Substitutions in a minibinder against a Microlunatus leucine rich repeat variant

The starting design is an 82-residue helical minibinder that sets its N-terminal loop and first helix against a largely helical face of the target, a leucine rich repeat variant from Microlunatus.

Target sequence: MPYFLGVCGGYDAAGPARLRKVGGVSCISFLSPEQRATLGQVTCELSPEEVRAAHPMPPVTDGTLARIRLLARNPDPLIRAAAASKRQAPAETLDALSRDADLTVRSSVARNESASAEVLRRLAGDPSAQVRGWVAANRACPRELLEKLAGDPDETVRKVVDWAFAWA

Starting binder: SSIFSGFSKKDQVDLLYRLLENGVDVDKLIKEENKEDLKNLLEKLKAYLKREADYVDDDEYKEYFREKISRVERILKILDEQ

Computed backbone of the complex, before any changes:
Amino acid sequence: MPYFLGVCGGYDAAGPARLRKVGGVSCISFLSPEQRATLGQVTCELSPEEVRAAHPMPPVTDGTLARIRLLARNPDPLIRAAAASKRQAPAETLDALSRDADLTVRSSVARNESASAEVLRRLAGDPSAQVRGWVAANRACPRELLEKLAGDPDETVRKVVDWAFAWA
Amino acid sequence: SSIFSGFSKKDQVDLLYRLLENGVDVDKLIKEENKEDLKNLLEKLKAYLKREADYVDDDEYKEYFREKISRVERILKILDEQ
Repeated sequence: MPYFLGVCGGYDAAGPARLRKVGGVSCISFLSPEQRATLGQVTCELSPEEVRAAHPMPPVTDGTLARIRLLARNPDPLIRAAAASKRQAPAETLDALSRDADLTVRSSVARNESASAEVLRRLAGDPSAQVRGWVAANRACPRELLEKLAGDPDETVRKVVDWAFAWA
Repeated sequence: SSIFSGFSKKDQVDLLYRLLENGVDVDKLIKEENKEDLKNLLEKLKAYLKREADYVDDDEYKEYFREKISRVERILKILDEQ
């Protein structure tokens, strides 16, 4: 799964922009056929321009953002996690989802390279070591926050930090 | 001791993918992780990438995933040679 990466969201964020399809197959390993149908049903409310996009690199539009906001309010946490994993997710959407009760949703925010430094600081204090580990694995993690996580009580988090220090 | 053990099995594959995409030192990874565990994660990642390549219809998209699969296969070959 090239979810960014590891939650639903299409192709990975490092790939060409035209490979990052909104509503693509990013969550295929997470979502049931019924959940995929629900996600596709929501996308049918997109503007005609968004639906007609045959171009290899479709633009980010107001319809794209509106769809992400809608997914973020879904009662199913896997659908909210899919919204949290979108590269184009609005900042206020990621901020709200960083406080989600569901661990998978918060982890998806922690993985999202579009998450703000403020959101990552909040998630660096998350009770779940998995969430804190994903903050350390996030390239958007500020250096000073990564240095703080080097002292994390959880050994796995500290190991992720060690690897993250080696990134170019 | 493993960087992966603190994550769920699904998250372990995703973490591995993220490490590779961010330019991890592959030699260090091979030295520091259990060979069988790393091989298993790489096989799962390869299977996932193959499914993505099969799903897309565009040749440029297919080649994008095939390049990633080729990298994973090279690492698997190194592990088999140890």

From the binder's opening loop, I3 rests against target K159, V160 and W163, while F7 lies among target Q130, G133, W134, T156 and V160. In helix 1, D11, D14, L15 and R18 surround target W134, both aspartates form salt bridges with target R111, and N22 reaches target R139 and W167. Just beyond, binder V24, K28 and L29 gather around target W163.

All structures and binding outcomes here are computational estimates, and none has been measured. Each design is compared with the parent sequence, the best one found up to that point.

1. F7->M has a strongly negative predicted effect. In the binder's opening loop, the phenylalanine ring spans target Q130, G133, W134, T156 and V160, whereas the methionine design cannot be placed reliably on the target. Methionine is also hydrophobic, so the site probably needs the broad, rigid shape of the ring.

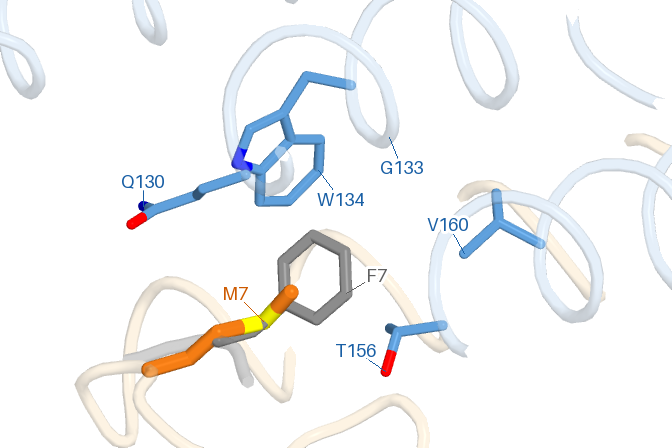
F7->M is shown near target Q130, G133, W134, T156 and V160, with the old side chain in gray, the new one in orange and target residues in blue. Dashes in these pictures mark polar contacts in a single prediction; the text counts only contacts that most of the models share.

2. With L19->F in helix 1 and F65->Y in helix 4, computed binding goes up. L19 only grazes target W163 and W167, but F19 lies against both. Position 65 loses its contact with target Y11, and as the binder shifts, the backbone of its N22 hydrogen-bonds to target R139. Better aromatic packing at 19 is a plausible explanation, although the two substitutions are not separated. Both enter the parent sequence.

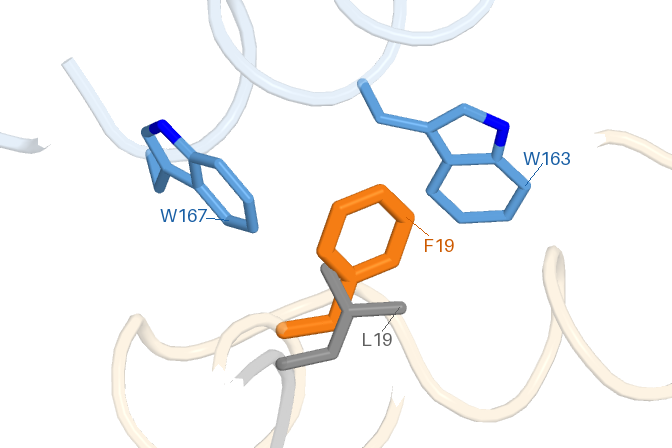
L19->F is shown beside target W163 and W167.

3. The pair N22->I and V56->T is predicted to be highly deleterious. Binder N22, in helix 1, contacts target R139 and W167, while the loop residue V56 has no stable partner on the target. The new design has no dependable bound arrangement. A branched hydrocarbon may suit the arginine's surroundings less well than an amide does, but V56->T could also contribute.

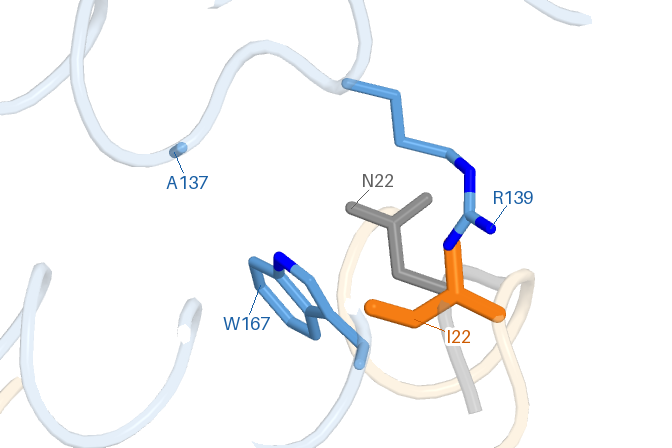
N22->I is laid onto the parent's pose near target A137, R139 and W167.

4. Combining K10->L with K28->W gives what is expected to be a much weaker binder. In the parent, K10 in helix 1 touches target P2 and K28 in helix 2 leans against target W163. No convincing complex emerges after the change. Tryptophan may be too bulky to replace a flexible lysine there, and two positive charges are lost, so the cause remains open.

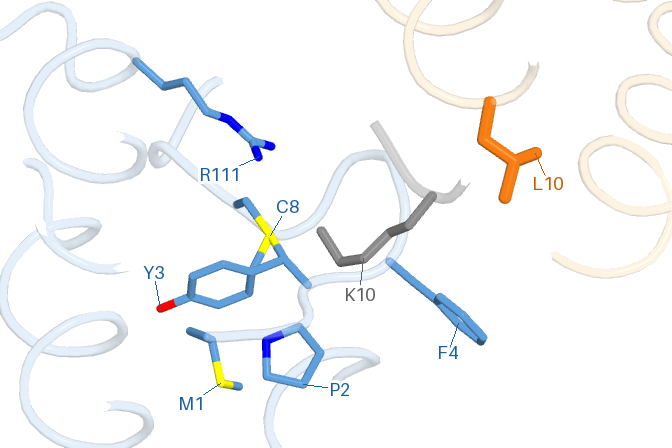
K10->L is laid onto the parent's pose near target M1, P2, Y3, F4, C8 and R111.

5. For E52->L, in binder helix 3, the predicted effect is negative. The glutamate just brushes target S26, whereas the leucine meets target I28 in a shifted pose. The new hydrophobic contact does not explain the decline, though the movement that accompanies it may cost something elsewhere.

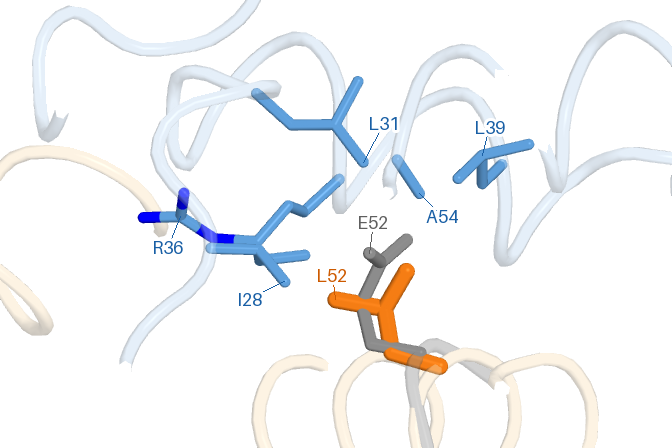
E52->L is shown near target I28, L31, R36, L39 and A54, with the old binder laid onto the new pose.

6. Computed binding drops sharply with F19->Y. The helix 1 ring still contacts target W163 and W167, but the binder moves and N22 loses its backbone hydrogen bond to target R139. Binder S1 gains a hydrogen bond to target E155, and K28 a salt bridge to target D162. Since the only chemical difference is a hydroxyl, this hydrophobic site probably has trouble accommodating a polar tip.

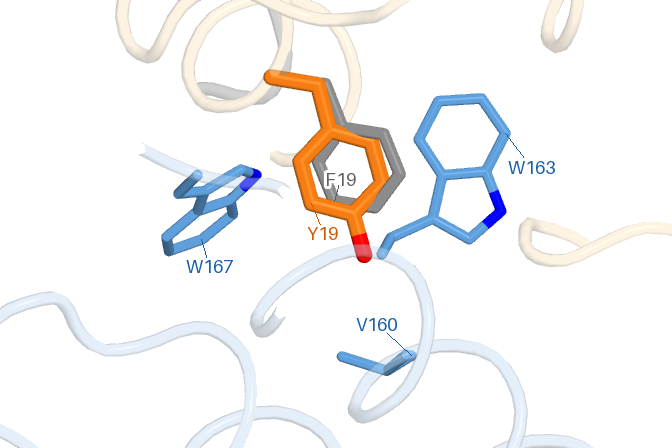
F19->Y is shown near target V160, W163 and W167, with the old binder laid onto the new pose.

7. L15->I together with N22->I, both in helix 1, is predicted to be very deleterious. Position 15 stays against target W134, and I22 keeps target W167 but loses all contact with R139. In the shifted pose, binder S1 hydrogen-bonds to target E155. Isoleucine branches close to the backbone and favors helices less than leucine does, which might matter at 15. N22->I is shared with design 3, making it a suspect, though neither design isolates it.

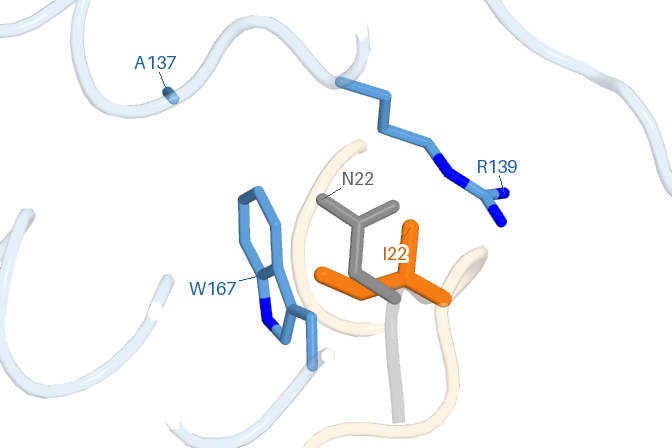
N22->I is shown beside target A137, R139 and W167.

8. Y48->F, in binder helix 3, is predicted to be neutral. The tyrosine touches target V7 and S26 and hydrogen-bonds to the V7 backbone; after a shift, the phenylalanine only skims target M1. These peripheral contacts apparently contribute little, and the parent sequence keeps its tyrosine.

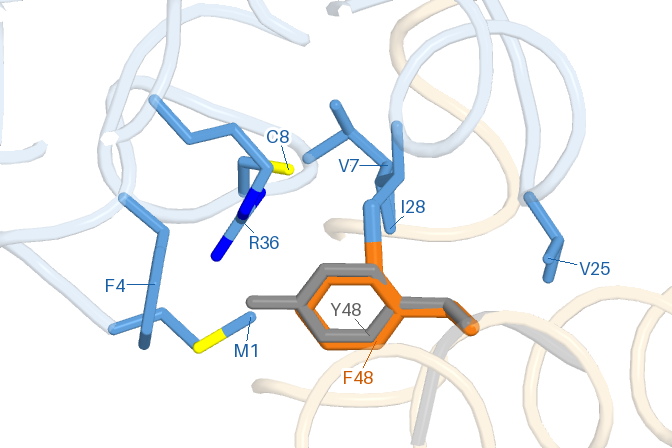
Y48->F is shown near target M1, F4, V7, C8, V25, I28 and R36, with the old binder laid onto the new pose.

9. D14->L yields what is expected to be a stronger binder. This helix 1 position gives up a salt bridge to target R111 and a hydrogen bond to the target G6 backbone, yet stays against R111 and W134. Leucine may better suit the tryptophan ring and the arginine's hydrocarbon stem, with binder D11 still available to pair with the charge. As the pose adjusts, D11 settles against target Q130, and binder R18 trades an unfavorable approach to R111 for a salt bridge with target E113. The N22 backbone bond to target R139 disappears, so it seems dispensable. L14 joins the parent sequence.

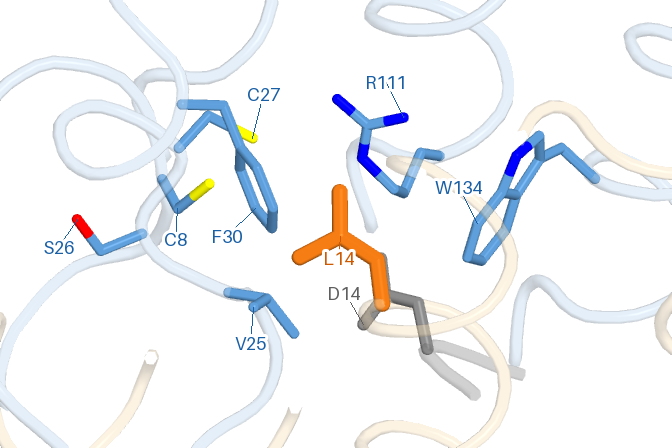
D14->L is shown with target R111 and W134 and the nearby C8, V25, S26, C27 and F30.

10. Computed binding goes down with R18->Y. From helix 1, the arginine forms a salt bridge with target E113 and hydrogen-bonds to the backbone at target R111 and A137. Tyrosine spreads across target V25, W134, A137, N138, R139 and W167, hydrogen-bonding to E113 and the R139 backbone, while binder L14 slips off R111. The wider footprint apparently cannot replace the charge pairing and original backbone bonds.

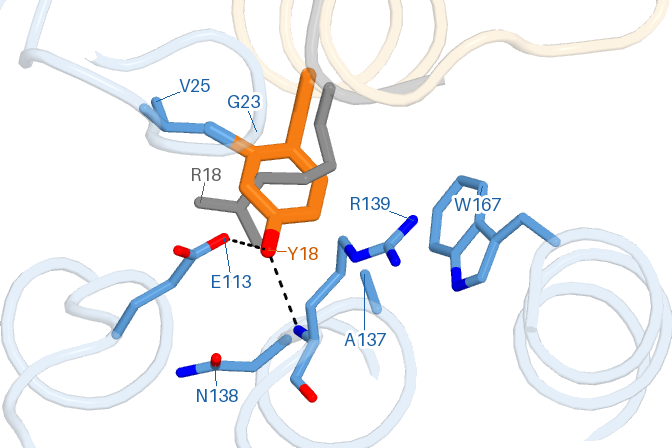
R18->Y is shown among target G23, V25, E113, A137, N138, R139 and W167.

11. The combination of I3->V and E67->I is predicted to be beneficial. The smaller valine keeps the opening loop against target K159, V160 and W163, and with a shift in pose, binder S1 adds a hydrogen bond to K159. Position 67, in helix 4, has no lasting target contact in either form. The loop may seat better, or I67 may act through the binder's fold, but the contacts cannot decide this. Both substitutions are carried forward.

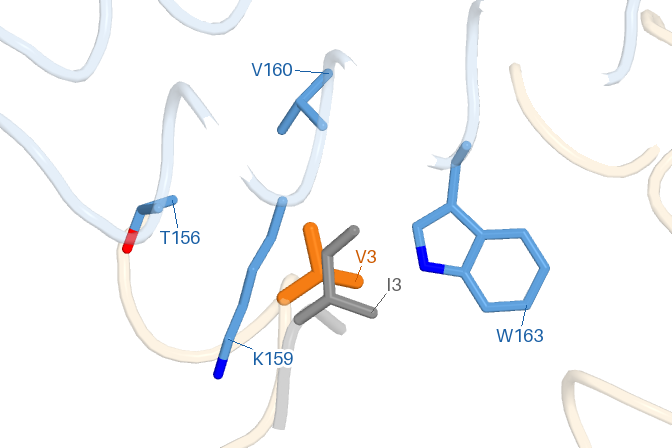
I3->V is shown beside target T156, K159, V160 and W163.

12. F19->I and E21->F, both in helix 1, have a large negative predicted effect. I19 keeps target W163 but no longer reaches W167, which binder R18 now contacts in a shifted pose. E21 has only a glancing contact with target P48, and F21 finds no steady partner. Loss of the ring that spans both tryptophans fits the earlier results at 19, though F21 may share the responsibility.

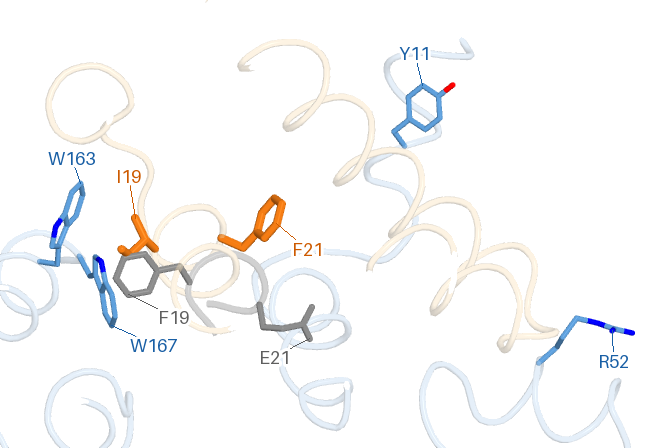
F19->I and E21->F are shown with target Y11, R52, W163 and W167.

13. With L29->Q, in helix 2, the design is expected to be a far weaker binder. The leucine sits against target W163; glutamine stays there, adds contact with target A166, and hydrogen-bonds to W163 and the target D162 backbone. The opening loop, however, is displaced. Binder V3 leaves target K159 and V160, and F7 leaves W134, while binder F4 moves against V160 and W163 and binder G6 bonds to target T156. The new polar contacts seem to come at the expense of the established hydrophobic fit.

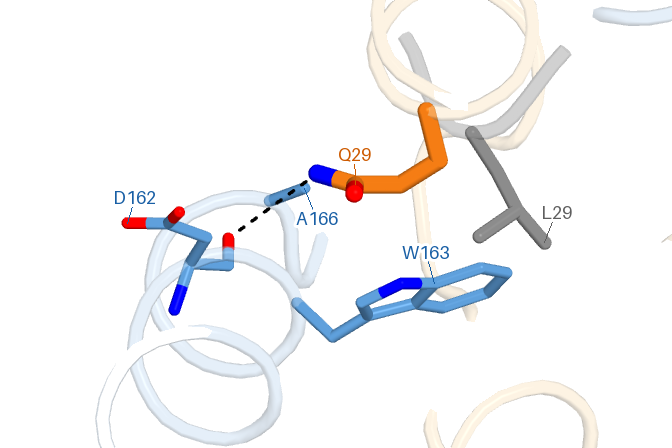
L29->Q is shown beside target D162, W163 and A166, with the old binder laid onto the new pose.

14. Computed binding is essentially unchanged by D58->Y. The aspartate, in a binder loop, has no persistent target contact, and the tyrosine makes only a faint one with target H55 as the pose shifts. The position seems too peripheral for a ring to help, and D58 stays.

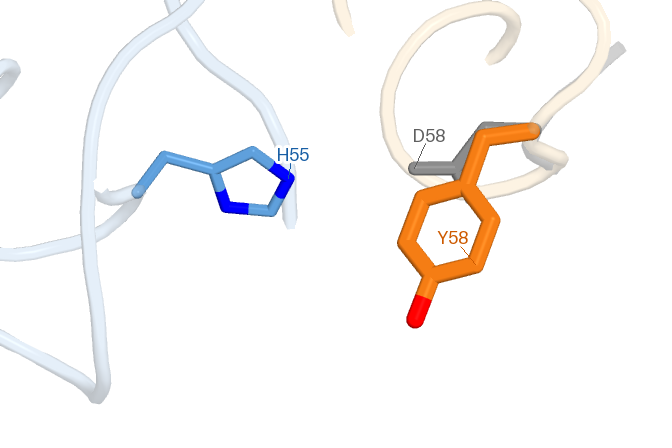
D58->Y is shown near target H55, with the old binder laid onto the new pose.

15. The predicted effect of L20->Q is severely negative. L20, in helix 1, makes no consistent contact with the target, yet the glutamine design has no trustworthy binding pose. Interface contacts do not account for this. The leucine may support the binder's own core, holding neighboring F19 in position.

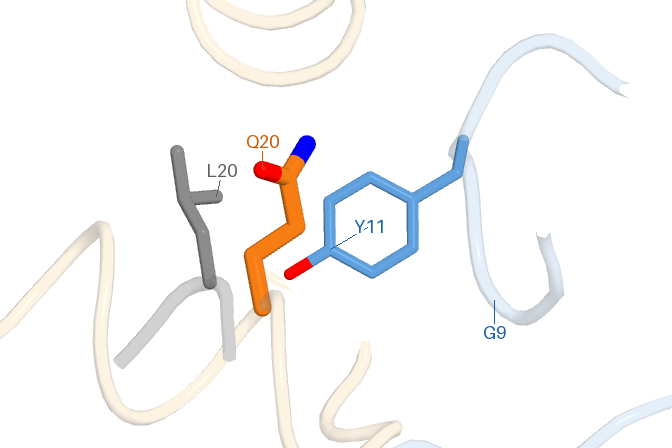
L20->Q is laid onto the parent's pose near target G9 and Y11.

16. D11->V with R18->Y, both in helix 1, sends computed binding down steeply. Binder D11 forms a salt bridge with target R111 and hydrogen-bonds to target Q130 and W134, while R18 pairs with target E113. Neither replacement carries a charge, and no reliable complex is obtained. R18->Y alone does less harm in design 10, which suggests an added cost from losing D11, although the parent sequence differs.

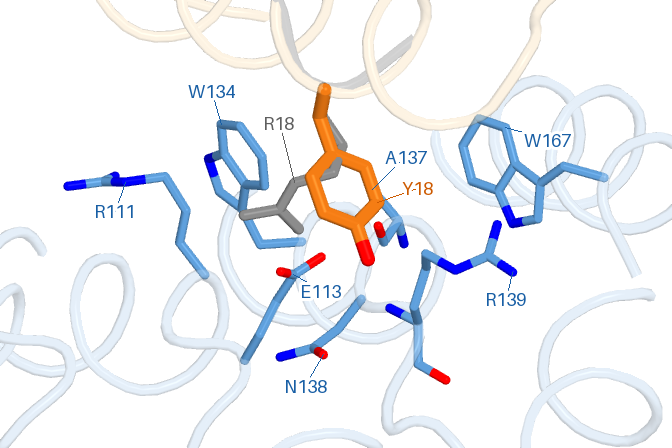
R18->Y is laid onto the parent's pose among target R111, E113, W134, A137, N138, R139 and W167.

The best sequence overall is design 11, which carries I3->V, D14->L, L19->F, F65->Y and E67->I. Its modelled interface is confident, and it is predicted to bind far better than the starting design.

Final binder: SSVFSGFSKKDQVLLLYRFLENGVDVDKLIKEENKEDLKNLLEKLKAYLKREADYVDDDEYKEYYRIKISRVERILKILDEQ

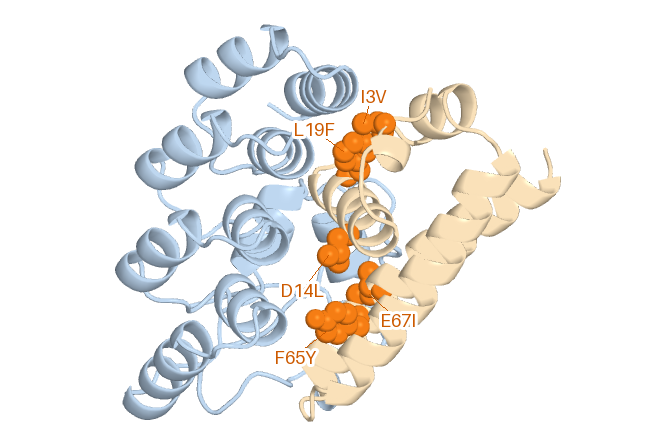
The final complex shows the target in pale blue and the binder in pale orange, with side chains that differ from the start as orange spheres.

The predictions favor a binder that covers target W134, W163 and W167 with well-fitted hydrophobic side chains. That means phenylalanine at binder position 7, leucines at 14 and 15 against W134, phenylalanine at 19 across W163 and W167, and leucine at 29 against W163. A small branched residue at 3 suits the patch formed by target K159, V160 and W163. Around these, the models favor aspartate at binder position 11 for target R111, Q130 and W134, and arginine at 18 for target E113 and the nearby backbone. Binder N22 and K28 are worth retaining, though the evidence comes only from paired substitutions.

The predictions argue against methionine at binder position 7, a hydroxyl on the ring at 19, and glutamine at 29 or at the apparently structural position 20. Extra contacts alone are a poor guide, since those made by binder Y18, Q29 and L52 all accompany weaker predicted binding.